# Side-chain swaps in a nanobody against a Bacteriovoracales protein

The target is a lysine-specific metallo-endopeptidase domain-containing protein from Bacteriovoracales.

Target sequence, possibly a single domain: MKYLVLLMLTLNANAAIFVSNTCSEDQKEMLIKDTQKSRADMKSIIKDLRQYKKQNPYMNNNIEKKINKAIVVMKCSLARTYWTKHKCVEPYGGAIAYTYAVIGKTVYITPSYWDYDIEGRQGIVLHELTHKCGTGDADYFWTHKPKDTNGTPWSDIADTYRYWQQNGTCIPELDC

Starting nanobody, numbered sequentially along the chain: EVQLVESGGGLVQAGGSLRLSCVASGITSNLDFVAWYRQPPGNERDWVATIFEDDTFYADSVKGRFTVSRDNAKNTLYLQMNSLEPEDTATYYCWDDERQIWGQGTLVTVSS

Structure prediction before any mutation:
Amino acid sequence: MKYLVLLMLTLNANAAIFVSNTCSEDQKEMLIKDTQKSRADMKSIIKDLRQYKKQNPYMNNNIEKKINKAIVVMKCSLARTYWTKHKCVEPYGGAIAYTYAVIGKTVYITPSYWDYDIEGRQGIVLHELTHKCGTGDADYFWTHKPKDTNGTPWSDIADTYRYWQQNGTCIPELDC
Amino acid sequence: EVQLVESGGGLVQAGGSLRLSCVASGITSNLDFVAWYRQPPGNERDWVATIFEDDTFYADSVKGRFTVSRDNAKNTLYLQMNSLEPEDTATYYCWDDERQIWGQGTLVTVSS
Repeated sequence: MKYLVLLMLTLNANAAIFVSNTCSEDQKEMLIKDTQKSRADMKSIIKDLRQYKKQNPYMNNNIEKKINKAIVVMKCSLARTYWTKHKCVEPYGGAIAYTYAVIGKTVYITPSYWDYDIEGRQGIVLHELTHKCGTGDADYFWTHKPKDTNGTPWSDIADTYRYWQQNGTCIPELDC
Repeated sequence: EVQLVESGGGLVQAGGSLRLSCVASGITSNLDFVAWYRQPPGNERDWVATIFEDDTFYADSVKGRFTVSRDNAKNTLYLQMNSLEPEDTATYYCWDDERQIWGQGTLVTVSS
């Protein structure tokens, strides 16, 4: 009885995940699961970053500053997932998913999104979310590991967070 | 049983201020990841503001006008709403991410 009541209460958790009726019922279910996974991954990245600080209490001040920034970026991005609306659309220029800069709350999901596994496709969405949280596109880490690029710290580069979501958290100066 | 109860809604003139409260009962740990949402009449529920531990985040439409805060001794989340506009008319809900629960909502009406 109490267990069933708790299960029914948790079934309303999806109210914070918004998916347009342009998506099929199967696509809606997958996007809800994708978003729940992405939230868990961001929480895990925050935990990993805090563990790095705890295990390295005398780390270089510049490295610690970048870790602190990355924690804020992940907290901000996680908060933004409660604002994100998903809309299934027609193909757009080879894009897997896209947003219109910082002016909207909608992530547009193209048919190509479904060609990726959950980690591949949600990494791209996370990359885009971090732009609202103080990152830019100084580099992309498809063929090399995260690093400072052209005077931009890795913590300010959106693709650092996509890389971490897909490959695990690593600190460029320490263990990437 | 854990419950969230919003209060403080009402009718206010444009340019006015209002303070909402969300009291959590039945909890044994702090409100560490909590948010305000609003649902305008005939529209979808939309995010307003989040407290994540000691950090706060705001939707662009309310930034600079709204302030979210928390009193852990009272297990209460607050939303201070200043410079209210008719577009802020909505039912306001609080959300607790750790416990995955919604409050029942409080109606705010901003008249011109």

Every structure and outcome here comes from a model's prediction, and none from an experiment.

## Trial 1: T50L and E53Q

Do T50L and E53Q, both in the binder's CDR2, improve predicted binding, or are they a liability?

Result: They improve predicted binding, and the pair becomes the running best. T50 packs against target A79, while the larger, nonpolar leucine also reaches Y82. Q53 trades glutamate's salt bridges with target R50 and K75 for a hydrogen bond to R50. Elsewhere, binder D97 gains a salt bridge with target R39 and some packing shifts. This trial alone cannot credit either swap.

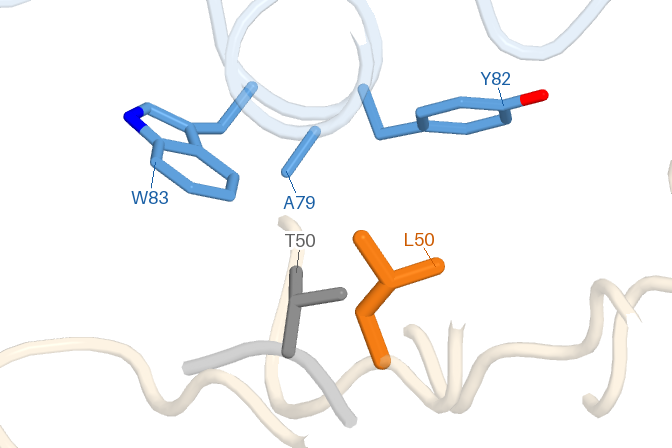
T50L with target A79, Y82 and W83, showing the old side chain in gray, the new in orange and target residues in blue. Only one of the repeated predictions is pictured each time, with dashes for its possible hydrogen bonds; the text goes by what most predictions agree on, which may be fewer bonds.

## Trial 2: L50V

Does L50V confer improved recognition of the target?

Result: No, predicted recognition worsens sharply, and no reliable binding pose emerges. Valine is nonpolar too, but is probably too short to cover target A79 and Y82 as leucine does.

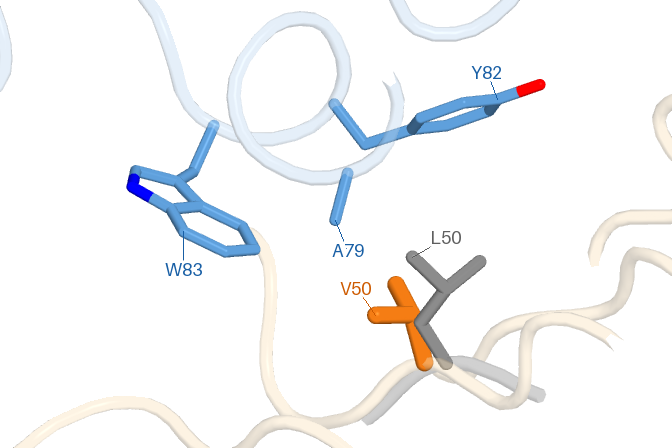
L50V with target A79, Y82 and W83.

## Trial 3: L50T and D97G

Would the variant with L50T and D97G outcompete the running best for the target?

Result: No, it is predicted to lose badly, and its placement is uncertain. Threonine shortens the side chain facing target A79 and Y82. Glycine removes a CDR3 carboxylate that pairs with target R39 and K43 and hydrogen-bonds to Y82. Either loss could be responsible.

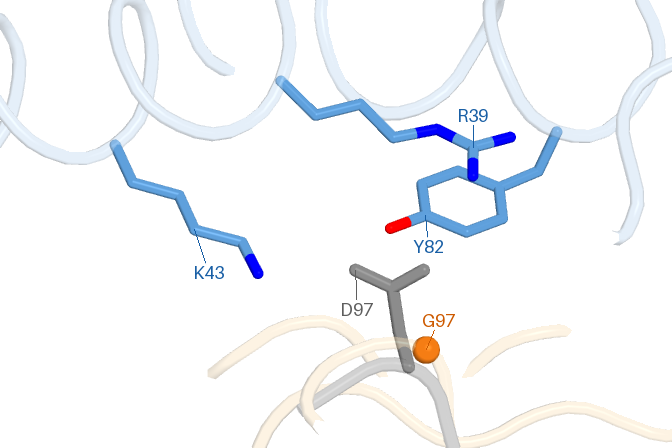
D97G with target R39, K43 and Y82, the variant laid onto the earlier design's pose.

## Trial 4: F57N and D97F

Please excuse the basic question, but what do F57N and D97F do to affinity for the target?

Result: They greatly reduce predicted affinity, leaving no dependable pose. In CDR2, polar asparagine replaces a ring that rests on target A79 and W83. At binder position 97, phenylalanine cannot form aspartate's salt bridges. Their separate effects are unknown.

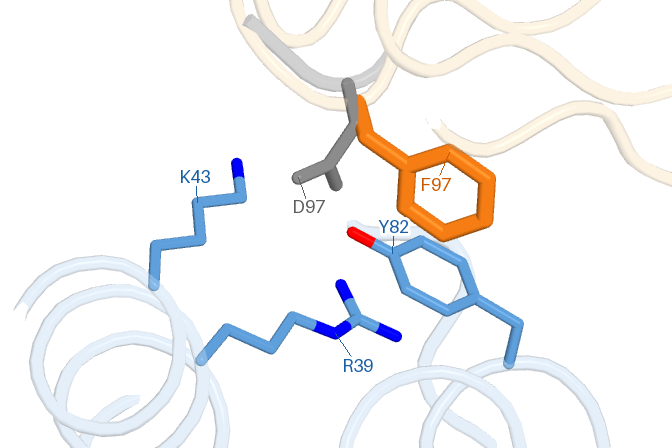
D97F with target R39, K43 and Y82, the variant overlaid on the earlier design's pose.

## Trial 5: V34M

Does V34M, in the binder's CDR1, improve predicted binding, or is it a liability?

Result: It improves predicted binding and joins T50L and E53Q in the running best. Neither valine nor methionine touches the target consistently, so the contacts do not explain the gain. An indirect effect on the nanobody's shape is possible.

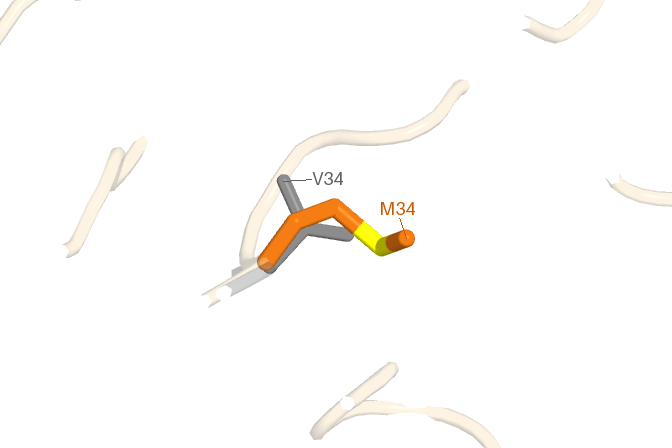
V34M, with no target residue near enough to draw.

## Trial 6: L50T

Does L50T alone confer improved recognition of the target?

Result: No, predicted recognition is much worse. Leucine packs on target A79, whereas the threonine variant has no trustworthy pose. This isolates one swap from the first trial and suggests that the present design depends on leucine's longer nonpolar side chain.

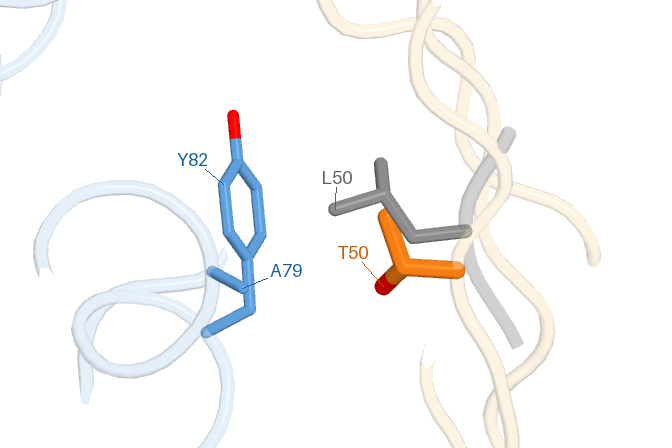
L50T with target A79 and Y82.

## Trial 7: W95M

Would the W95M variant outcompete the running best for the target?

Result: No, it is expected to lose by a wide margin. W95, in CDR3, lies against the target's N14, A15 and A16 loop, and with methionine the complex cannot be placed reliably. A flexible chain probably cannot replace the broad, rigid face of tryptophan.

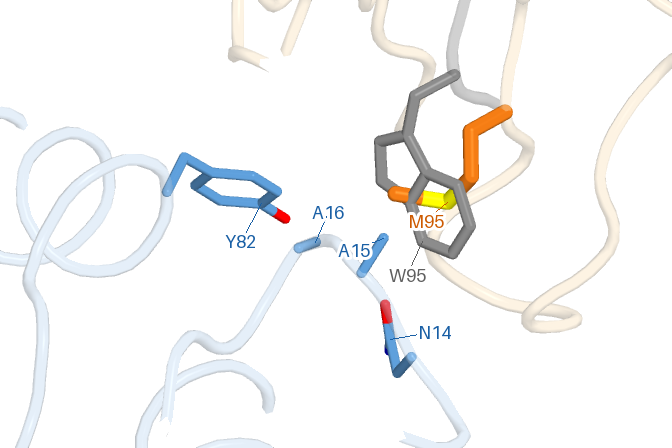
W95M with target N14, A15, A16 and Y82.

## Trial 8: D55W and Q100F

What do D55W and Q100F do to affinity for the target?

Result: They reduce predicted affinity steeply. In CDR2, tryptophan packs against target V72 and K75 but gives up aspartate's salt bridge with K75. In CDR3, phenylalanine loses glutamine's hydrogen bond to target Q36 and finds no lasting contact. The new packing apparently fails to compensate, though neither swap can be singled out.

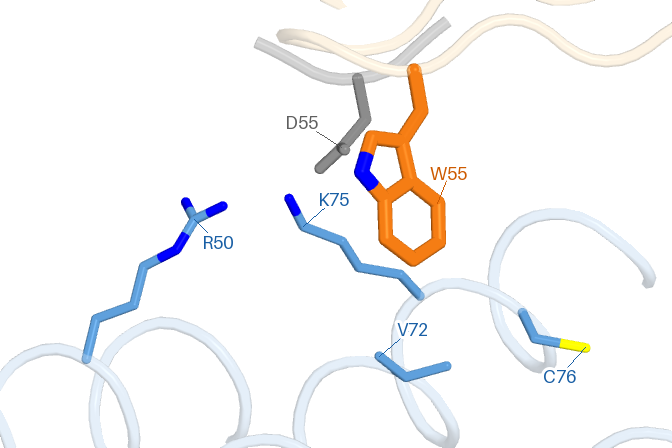
D55W with target R50, V72, K75 and C76.

## Trial 9: D55E

Does D55E improve predicted binding, or is it a liability?

Result: Neither; it is predicted to be roughly neutral, and D55 stays. Aspartate packs against target K75 and forms a salt bridge with it, while the longer glutamate only grazes it. That close pairing may be dispensable, at least while the negative charge remains.

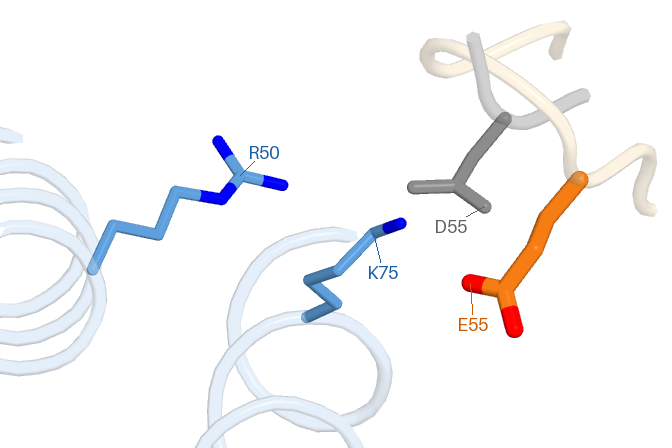
D55E with target R50 and K75.

## Trial 10: M34A

Does M34A confer improved recognition of the target?

Result: No; predicted recognition is essentially unaffected, and M34 stays. Neither residue makes a persistent target contact. Since small alanine does about as well as methionine, the earlier gain may owe more to removing branched valine than to adding bulk.

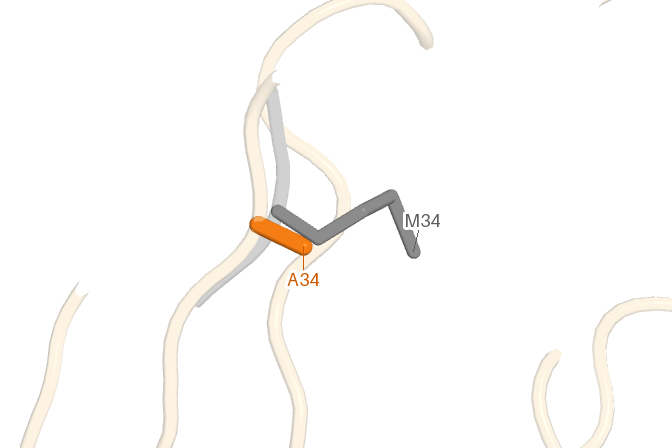
M34A, with no target residue within drawing range.

## Trial 11: D97N

Would the D97N variant outcompete the running best for the target?

Result: No, it is predicted to fall far behind. Asparagine keeps the hydrogen bond and packing with target Y82 but loses the salt bridge with K43. Binder Y37 and W102 also lose their packing on target A16. Because asparagine is nearly aspartate's shape, the missing charge is the likely cause.

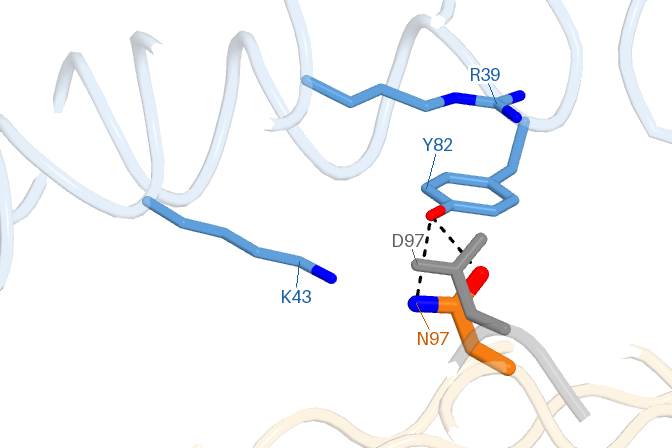
D97N with target R39, K43 and Y82.

## Trial 12: Q53W and D97F

What happens to affinity for the target with Q53W and D97F?

Result: Predicted affinity drops heavily, and no convincing pose is found. Bulky tryptophan replaces the glutamine that hydrogen-bonds to target R50, and phenylalanine removes the charge facing target K43. The charge loss may be enough by itself, so this says little about W53.

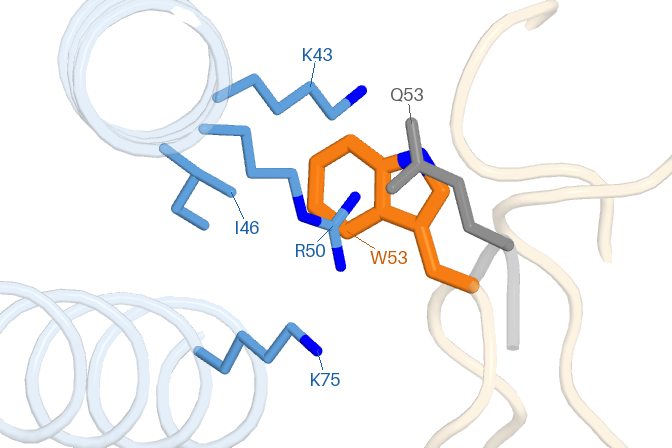
Q53W with target K43, I46, R50 and K75.

## Trial 13: D97S

Does D97S improve predicted binding, or is it a liability?

Result: It is a serious predicted liability. Serine still hydrogen-bonds to and packs against target Y82, and binder W95 gains contact with that ring. However, the salt bridge to target K43 disappears, as does one between binder E44 and target K85. As with asparagine, holding Y82 seems insufficient without the charge.

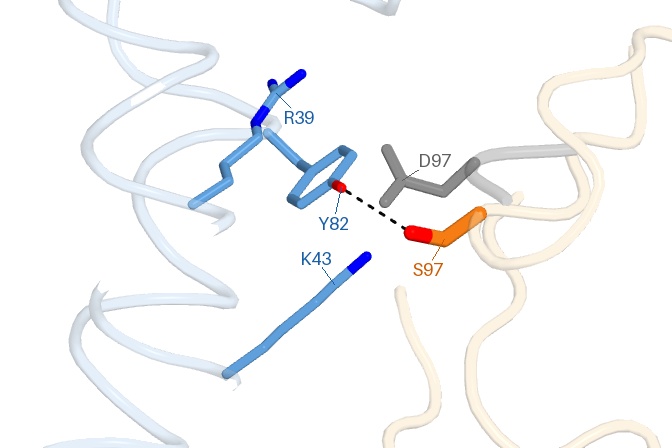
D97S with target R39, K43 and Y82.

## Trial 14: F52L

Does F52L, in the binder's CDR2, confer improved recognition of the target?

Result: Yes, predicted recognition improves greatly, and F52L is carried into the running best. Phenylalanine packs against target I46 and L78. Leucine gives up I46, keeps L78 and adds A79 and Y82. The smaller side chain probably fits this nonpolar helical surface more snugly, alongside binder L50.

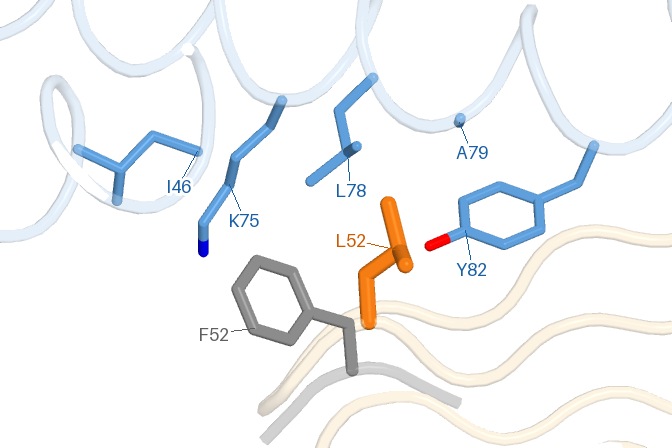
F52L with target I46, K75, L78, A79 and Y82.

## Trial 15: L50Y

Would the L50Y variant outcompete the running best for the target?

Result: No, it is expected to lose heavily. Leucine's packing on target A79 and Y82 gives way to an uncertain pose. Tyrosine's rigid ring may be too large for the space.

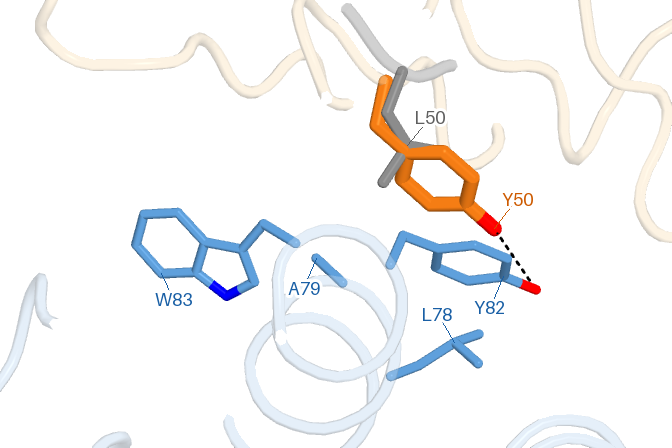
L50Y with target L78, A79, Y82 and W83.

## Trial 16: L50W

And what does L50W do to affinity for the target?

Result: It cuts predicted affinity severely, again without a reliable pose. Tryptophan probably crowds target A79 and Y82, where leucine fits. With both smaller and larger replacements faring poorly, binder position 50 appears to select for shape as well as nonpolar character.

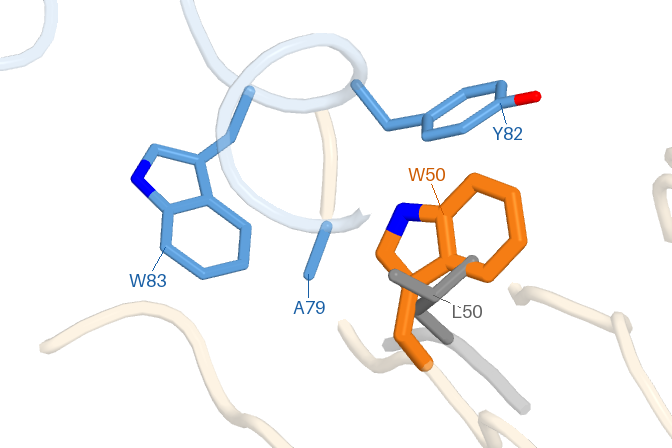
L50W with target A79, Y82 and W83.

## Trial 17: L52K

Does L52K improve predicted binding, or is it a liability?

Result: It is a major predicted liability, and the complex has no well-supported pose. Lysine brings a charge to the position that packs on target L78, A79 and Y82. Burying that charge, close to the target's own positive K75, is probably costly.

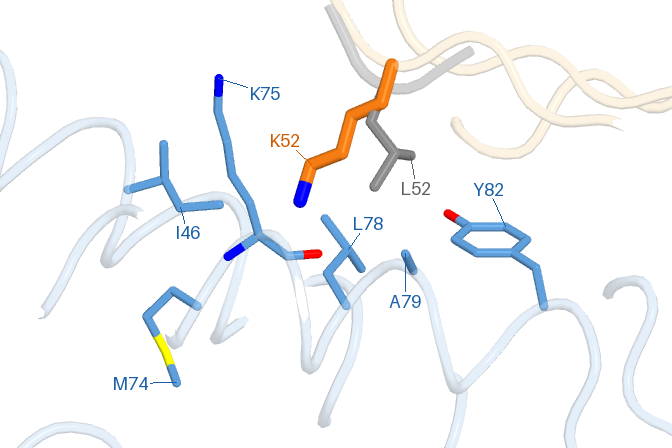
L52K with target I46, M74, K75, L78, A79 and Y82, the variant superimposed on the earlier design's pose.

## Trial 18: L52R and D55E

Do L52R and D55E confer improved recognition of the target?

Result: No, predicted recognition worsens greatly. Arginine packs against target K75 and hydrogen-bonds to its backbone, but loses leucine's contacts with L78, A79 and Y82. E55 keeps the salt bridge with K75. Elsewhere, binder F33 gains target Y82, and binder Q53 loses its bond to target R50. Since D55E alone was about neutral in an earlier design, arginine is the likelier cause.

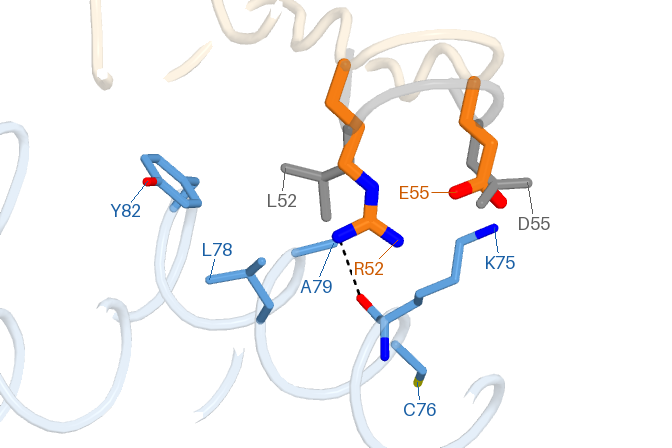
L52R and D55E with target K75, C76, L78, A79 and Y82.

## The overall best and what this target wants

The best design comes from trial 14 and carries V34M, T50L, F52L and E53Q. It is predicted to bind far better than the start, with a confidently modelled interface.

Final sequence: EVQLVESGGGLVQAGGSLRLSCVASGITSNLDFMAWYRQPPGNERDWVALILQDDTFYADSVKGRFTVSRDNAKNTLYLQMNSLEPEDTATYYCWDDERQIWGQGTLVTVSS

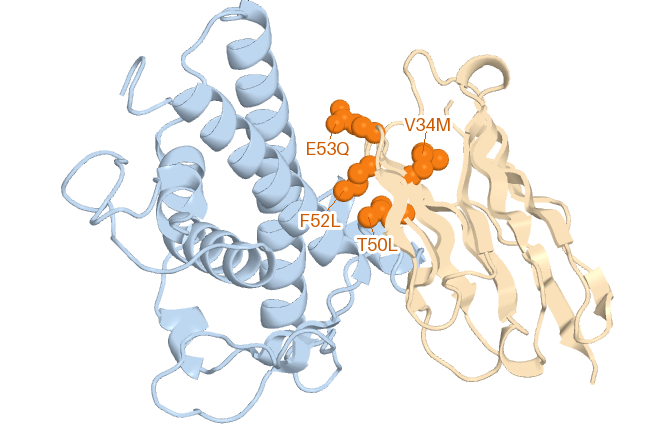
The whole final complex, with the target in pale blue, the binder in pale orange and side chains that differ from the start as orange spheres.

The predictions favor medium-sized nonpolar side chains against target L78, A79 and Y82, supplied by leucines at binder positions 50 and 52. They also favor aspartate at 97, which pairs with target R39 and K43, and tryptophan at 95, which covers target A15, A16 and Y82.

Around this core, binder W47 and F57 pack on target W83, while Y37 and W102 meet the loop around target A16. Binder Q53 and Q100 hydrogen-bond to target R50 and Q36. None of these is tested alone, so their importance is less certain. Binder position 55 accepts either acidic residue near target K75, and position 34 accepts methionine or alanine.

The predictions argue against shorter or aromatic side chains at binder position 50, positive charge at 52, methionine at 95, and any loss of negative charge at 97.